An arginine sits at the heart of this site, on a strand of the target, with two more arginines close by. Three positive charges so near each other invite acidic partners, while a greasy patch a short way off asks for something quite different. The target is the UPF0098 protein from Nonomuraea glycinis, perhaps only one domain of it, and the binder is a 68-residue helical miniprotein.

Target sequence: MLAMLASTGCTAFFGRSEASEIARINVSSPDLREGKPLPRQHSCKGREGSPALRWSSQPLSKAKSIAIVVDSHTPSTSAVHWVLYNIPATTTELGPDSAESLPEGSSQAKVTSSKVGYEPPCNDKGTYRFSVYTLSARVDVQEGASLSEILKKIADKTIARGRLTVVDIE

Starting binder, the first parent sequence: MEKFNLKDALIKILIELQKIASKYPEFDDKFDFFMMYAWDVIFNDREEKYEEMLKKAEEFLDKFEKLQ

Co-folded model of the target and the binder:
């Protein structure tokens, strides 16, 4: 009864993060469905490469570039499958197989496997996240910069994020 | 250490963090980037970074436990 008034409960534990103030954007795809398996054609079982992606337009005056990061979590490991960065801030979509035909001015990182570009997911069981980040600046690195360096710069510049998650592979 | 090393400890705690974080899909963007960072350190055998990554992983584990 009275403990509820003392309720430490001002209940700061409602998921509040001390440092995070990241805006949200919507991410969708004609090729992917939230919570459903990744289609075989966009996995290592297929040949169609990266799926198409679409995201909310950026009304923020601070938006200077877009980055895309695809990662996976399986029961035993995690990996990065795609990092595409320095997409123009006015861009709101990528067509299929954009890892082979990059938006003007954009670049790809060397991912966990050491491949530059889209590394098709290959574990039938796993969570695969397609994240789109709005950045307050372009990522200023030389081509071939380490994955860690590029990810740190994306993290430092992120002002908004959207995410589409698929589970397992067809 | 003969049978136990920092790399193995780091891998174990990262797997545990993945399990816990699945309950909090929108927890903290800094956590997401940390996880990608730490796995990259493991896959490239950046041994000089293992202790730092393990310490940071323990800090995130403490944060998640406080949410419970």

The central arginine is the target's R161, and its neighbours are R129 and R163. In the starting model, the binder's E26, D29 and D32 form salt bridges in this group. Further along binder helix 2, F33 and M36 cover the greasy patch around the target's L151, while W39 and F43 reach toward T77, S78 and T112. Structures and outcomes alike are computed here; no experiment has tested any of them.

Each variant below changes the current parent sequence. A variant predicted to bind better becomes the new parent; otherwise the parent stays as it is. Try to guess each answer before reading on.

Does F27Y/M36A weaken or strengthen binding to the target? In the parent sequence, F27 lies in a loop and has no lasting contact with the target. M36, on helix 2, covers the target's V69, D71, V80 and L151.

It is predicted to weaken binding, and by a lot, so the parent stays. The model finds no reliable placement for this variant, so there are no new contacts to read. Alanine's smaller side chain probably fills the patch less well, but with two replacements made together, the blame can't be assigned.

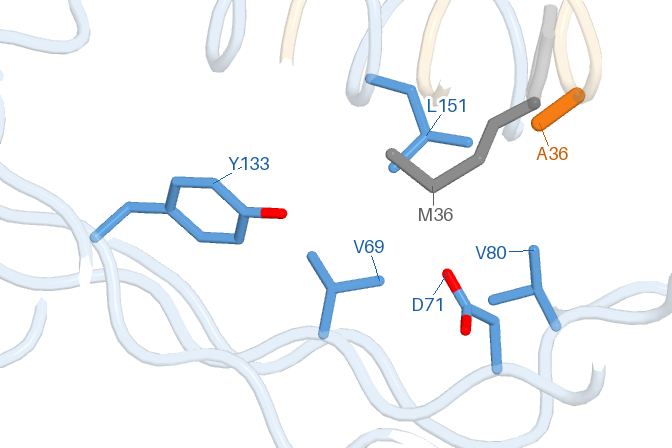
M36→A near the target's V69, D71, V80, Y133 and L151, with the old side chain in gray, the new one in orange and the target in blue. Throughout, dashed lines are the polar contacts of just the one model drawn; a bond that most other predictions lack is treated as absent in the text.

Is binding to the target worse or better with N44→H? N44 is near the end of helix 2 and makes no steady contact with the target.

Neither: predicted binding is about the same, and the parent is kept. H44 does gain hydrogen bonds, to the backbone of the target's T112 and to S114, but the binder also shifts in its modelled pose. New contacts need not bring a predicted gain.

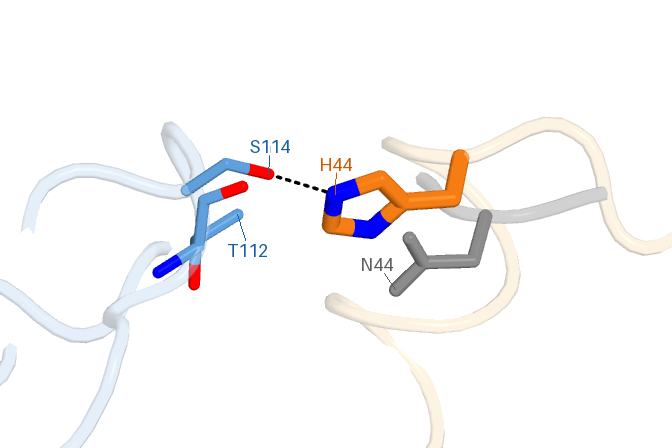
N44→H beside the target's T112 and S114.

Is the R46→Q variant likely to gain or lose affinity for the target? R46 sits in the loop after helix 2, with no steady target contact.

It is likely to gain affinity, according to the prediction, and Q46 is carried into the new parent sequence. Yet Q46 has no steady contact with the target either. The pose shifts somewhat, but the contacts don't explain the improvement.

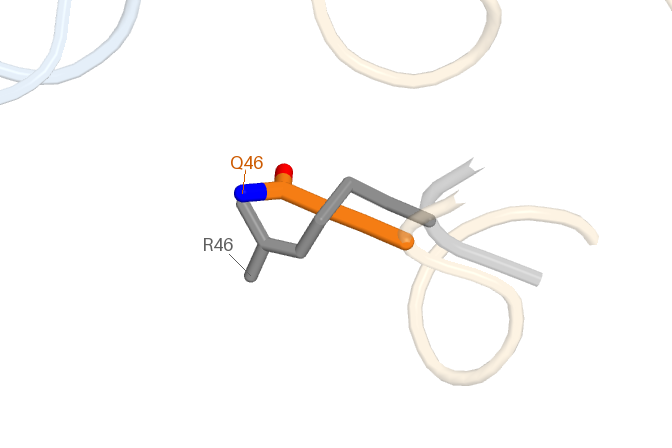
R46→Q in the loop after helix 2, with no target residue close enough to be drawn.

Does D32→E cost us anything in binding to the target? D32, on helix 2, forms salt bridges with all three arginines, R129, R161 and R163. Glutamate carries the same charge on a side chain one carbon longer.

Yes, a large loss of binding is predicted, and D32 stays. E32 keeps all three salt bridges in the model, and the binder's F33 even gains contact with the target's L151. The listed contacts therefore don't account for the drop; the extra length may simply fit less well.

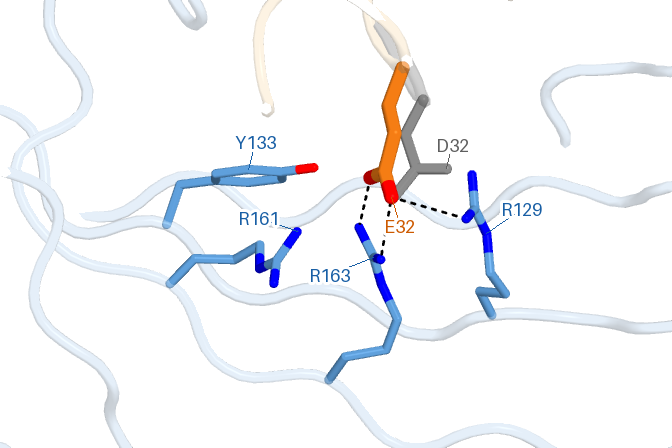
D32→E among the target's R129, Y133, R161 and R163.

How is the thermodynamic favourability of binding affected by Y37→D? Y37, on helix 2, rests its ring against the target's S148.

It is predicted to go down sharply, so the tyrosine remains. D37 hydrogen-bonds to S148, but the binder's D40 loses its own hydrogen bond to that serine. F33 picks up L151, which evidently doesn't compensate. The likely reason is that a small charged group gives up the bulk that tyrosine supplied.

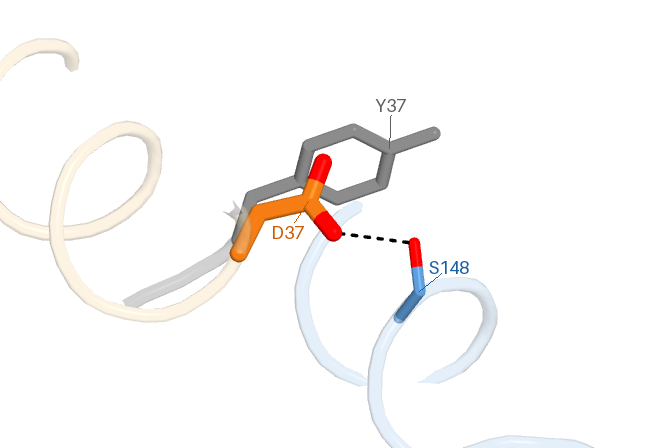
Y37→D next to the target's S148.

Does Q18→E weaken or strengthen binding to the target? Q18, on helix 1, hydrogen-bonds to the backbone of the target's T74 and T77. The replacement is close in size but brings a negative charge.

It is predicted to weaken binding greatly, and Q18 is kept. E18 exchanges those two backbone partners for a hydrogen bond to S78. That trade may contribute, though it hardly explains so large a fall by itself.

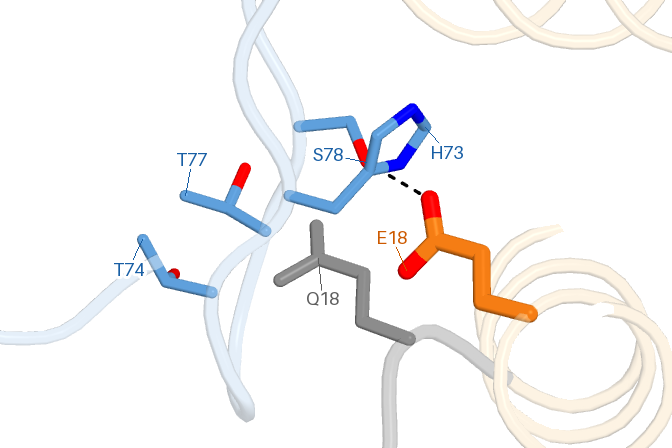
Q18→E near the target's H73, T74, T77 and S78.

Is binding to the target worse or better with I15T/Q18M? Both positions are on helix 1. I15 lies against the target's S76, and Q18 holds the backbone of T74 and T77.

Much worse, by prediction, and neither replacement is kept. T15 has only slight contact with P75 and S76, while M18 gives up hydrogen bonding and lies against H73 and T77 instead. The pose moves too. Less greasy surface at 15 and lost polarity at 18 could both matter, but this pair can't separate them.

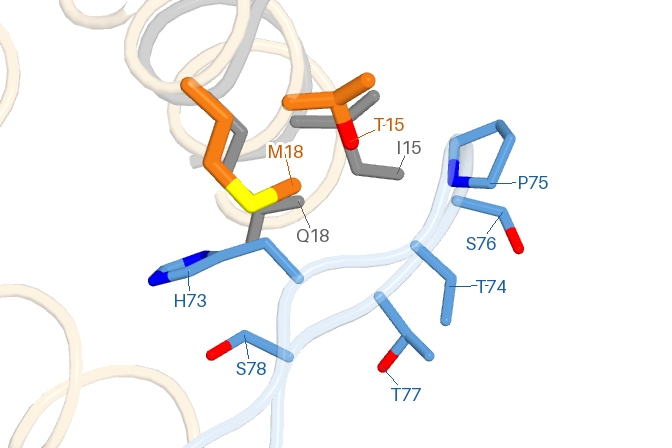
I15→T and Q18→M along the target's H73, T74, P75, S76, T77 and S78.

Is the Q18N/M36L variant likely to gain or lose affinity for the target? Q18 still bonds to the backbone of T74 and T77, and M36 still covers V69, D71, V80 and L151.

It is likely to lose affinity, with a large predicted drop, so the parent is unchanged. N18 keeps both backbone hydrogen bonds and adds one to S78. L36 touches only D71 and V80, no longer V69 or L151. That makes the poorer cover at 36 the likelier culprit, though the pairing leaves it unproven.

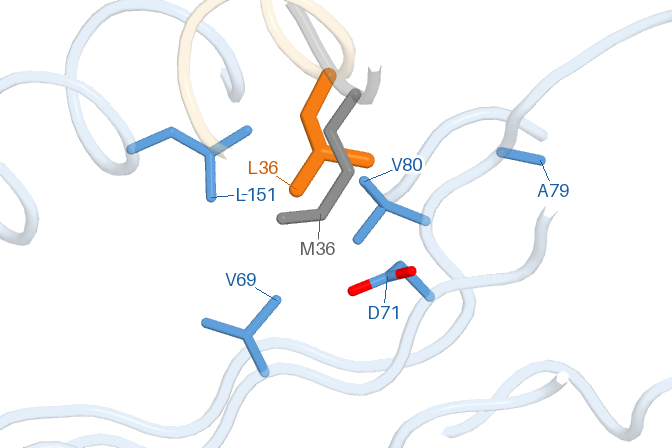
M36→L facing the target's V69, D71, A79, V80 and L151.

Does Q18E/M36L cost us anything in binding to the target? The old residues are the same two: Q18 on the threonine backbone, M36 over the greasy patch.

Yes, much of the binding is predicted to be lost, and both old residues stay. The model gives no trustworthy placement here, so the new contacts can't be described. Q18→E was predicted to be harmful by itself, which may be part of the story, but the share due to L36 is unknown.

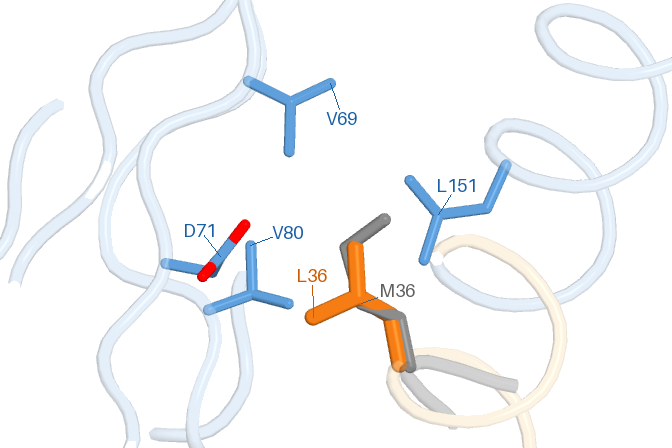
M36→L, from the variant that also carries Q18→E, near the target's V69, D71, V80 and L151.

How is the thermodynamic favourability of binding affected by M36→N? This time position 36 changes alone, from a long greasy side chain to a shorter polar one, opposite V69, D71, V80 and L151.

It is predicted to go down a long way, and M36 is retained. Again the model offers no dependable pose. Since this is the only replacement, the loss belongs to it, and the likely reason is that a polar amide poorly suits a patch built largely from valines and a leucine.

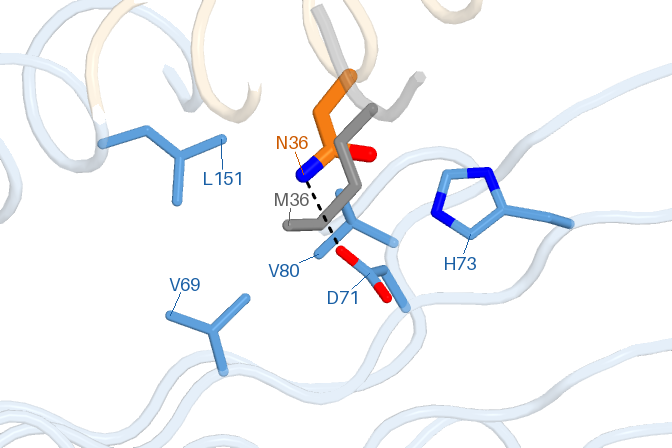
M36→N near the target's V69, D71, H73, V80 and L151.

Does F33→L weaken or strengthen binding to the target? F33, on helix 2, lies against the target's Y133, I154 and A155. Leucine is also greasy, but smaller and without a ring.

It is predicted to weaken binding strongly, so F33 remains. L33 touches the same three residues, and as the pose shifts, D32 gains contact with R129 and F43 with S78. The list of contacts thus looks no poorer. Perhaps the lost aromatic bulk matters, especially beside Y133.

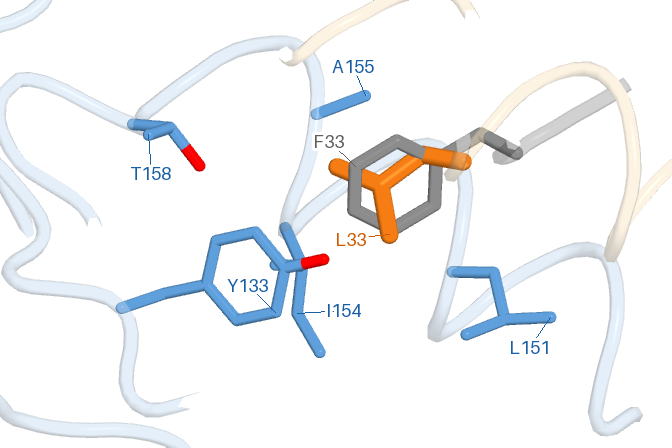
F33→L near the target's Y133, L151, I154, A155 and T158.

Is binding to the target worse or better with W39→T? W39, on helix 2, spreads over the target's T77 and S78.

Far worse, the model predicts, and the tryptophan stays. T39 still meets S78 but loses T77, and the pose shifts. A likely reason is size: threonine covers much less surface than tryptophan's broad double ring.

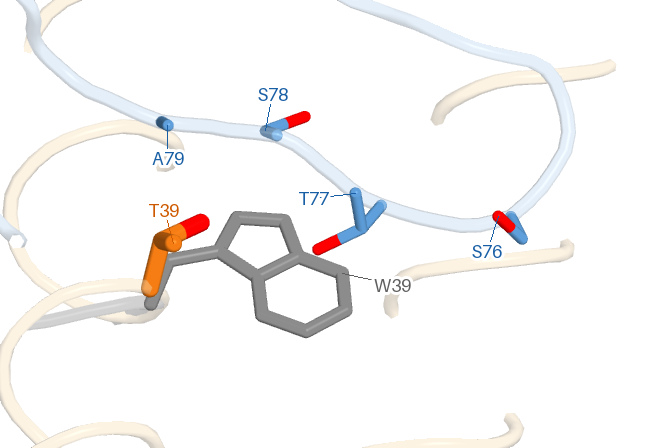
W39→T beside the target's S76, T77, S78 and A79.

Is the F43→G variant likely to gain or lose affinity for the target? F43, near the end of helix 2, lies against the target's T112.

It is likely to lose affinity, and the predicted loss is large; F43 is kept. G43 has no steady contact with the target, and the binder moves in the model. Glycine has no side chain with which to replace the ring, which is probably the main trouble.

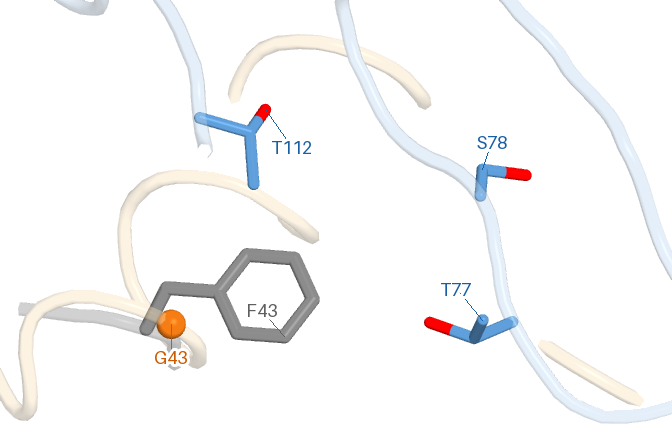
F43→G near the target's T77, S78 and T112.

Does Y37→I cost us anything in binding to the target? Tyrosine touches S148 here; isoleucine is smaller, fully greasy and branched.

No, it is predicted to gain binding, and I37 joins Q46 in the new parent sequence. I37 touches S148 and also reaches L151 and K152, while F33 gains L151 as well. A greasy side chain probably suits the neighbourhood of L151, whereas the charged D37 was predicted to do badly.

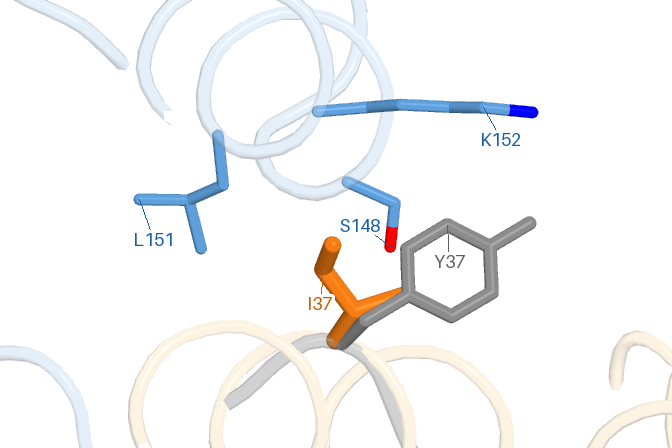
Y37→I against the target's S148, L151 and K152.

How is the thermodynamic favourability of binding affected by D45→N? D45 is in the loop after helix 2 and has no steady contact with the target. The replacement removes its negative charge.

It is essentially unaffected, by prediction, so D45 stays. N45 makes no steady contact either, which fits a position that plays little direct part in the interface.

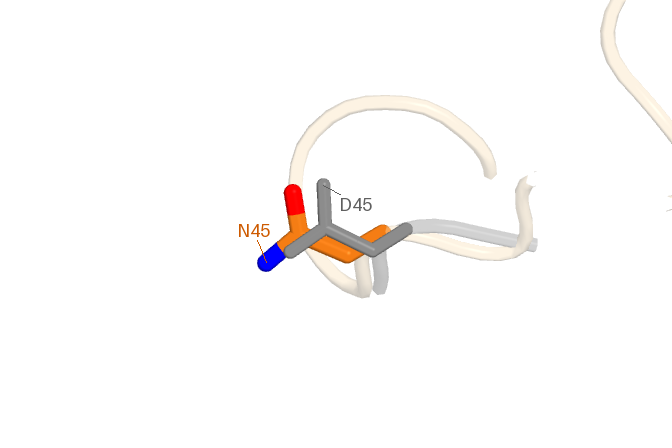
D45→N in the loop, with no target residue close enough to be drawn.

Does Q18R/D40S weaken or strengthen binding to the target? Q18 bonds to the backbone of T74 and T77. D40, on helix 2, lies against L147 and hydrogen-bonds to S148, including its backbone.

It is predicted to strengthen binding, and both replacements enter the new parent sequence. R18 lies against H73, though close to the like-charged R129. S40 touches L147 and S148 and keeps the bond to the S148 backbone. The binder's Q46 and K49 now hydrogen-bond to S148, while F33 and M36 lose L151. The extra bonds to S148 may help, but which replacement earns the credit is unresolved.

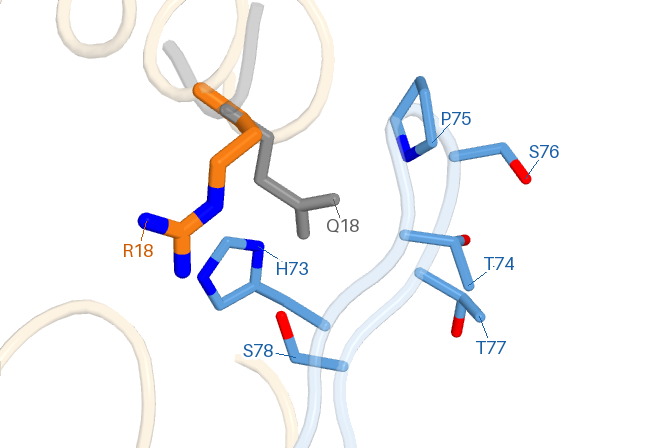
Q18→R near the target's H73, T74, P75, S76, T77 and S78.

Is binding to the target worse or better with D45→N, now that the parent sequence carries R18, I37, S40 and Q46?

Neither; predicted binding is again about the same, and D45 is kept. D45 had no steady contact with the target in this parent, and N45 has none. The new surroundings don't change the answer.

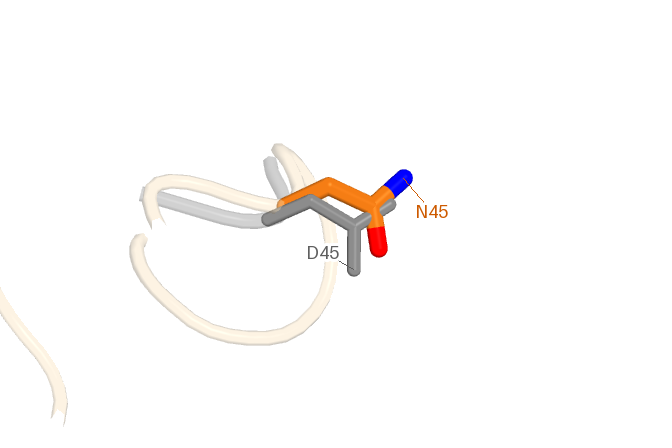
D45→N in the later parent sequence, with no target residue close enough to be drawn.

The best design overall is therefore the parent sequence with Q18→R, Y37→I, D40→S and R46→Q, predicted to bind far better than the starting binder.

Final binder: MEKFNLKDALIKILIELRKIASKYPEFDDKFDFFMMIAWSVIFNDQEEKYEEMLKKAEEFLDKFEKLQ

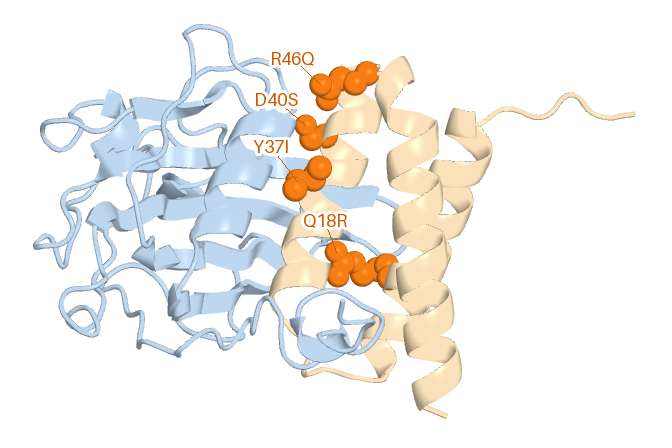
The whole final complex, with the target in pale blue, the binder in pale orange and the side chains that differ from the start as orange spheres.

What does this target want from a binder? Around R129, R161 and R163, the predictions favor acidic side chains, and they are exacting about them: D32 outperforms even glutamate. D29 also pairs with R161 in the final model, but it was never varied.

Along the rest of helix 2, they favor large greasy side chains. F33 looks best left aromatic, and W39 and F43 should keep their bulk, since every smaller replacement tried there was predicted to be costly. At 36, methionine is favored over asparagine; alanine and leucine also did badly, but only alongside other changes. At 37, facing S148, L151 and K152, isoleucine is preferred to tyrosine, and aspartate is best avoided.

Some lessons are looser. At 18, glutamate alone is predicted to hurt, while arginine has been seen to help only together with S40, so neither can be credited separately. I15 was changed only once, in a pair, so its importance is unsettled. In and near the loop after helix 2, histidine at 44 and asparagine at 45 make little predicted difference, yet glutamine at 46 is favored for reasons its initial contacts don't show. A practical plan, then, is to protect D32 and the greasy face of helix 2 first, and to judge an added hydrogen bond by its predicted effect, not by its mere presence.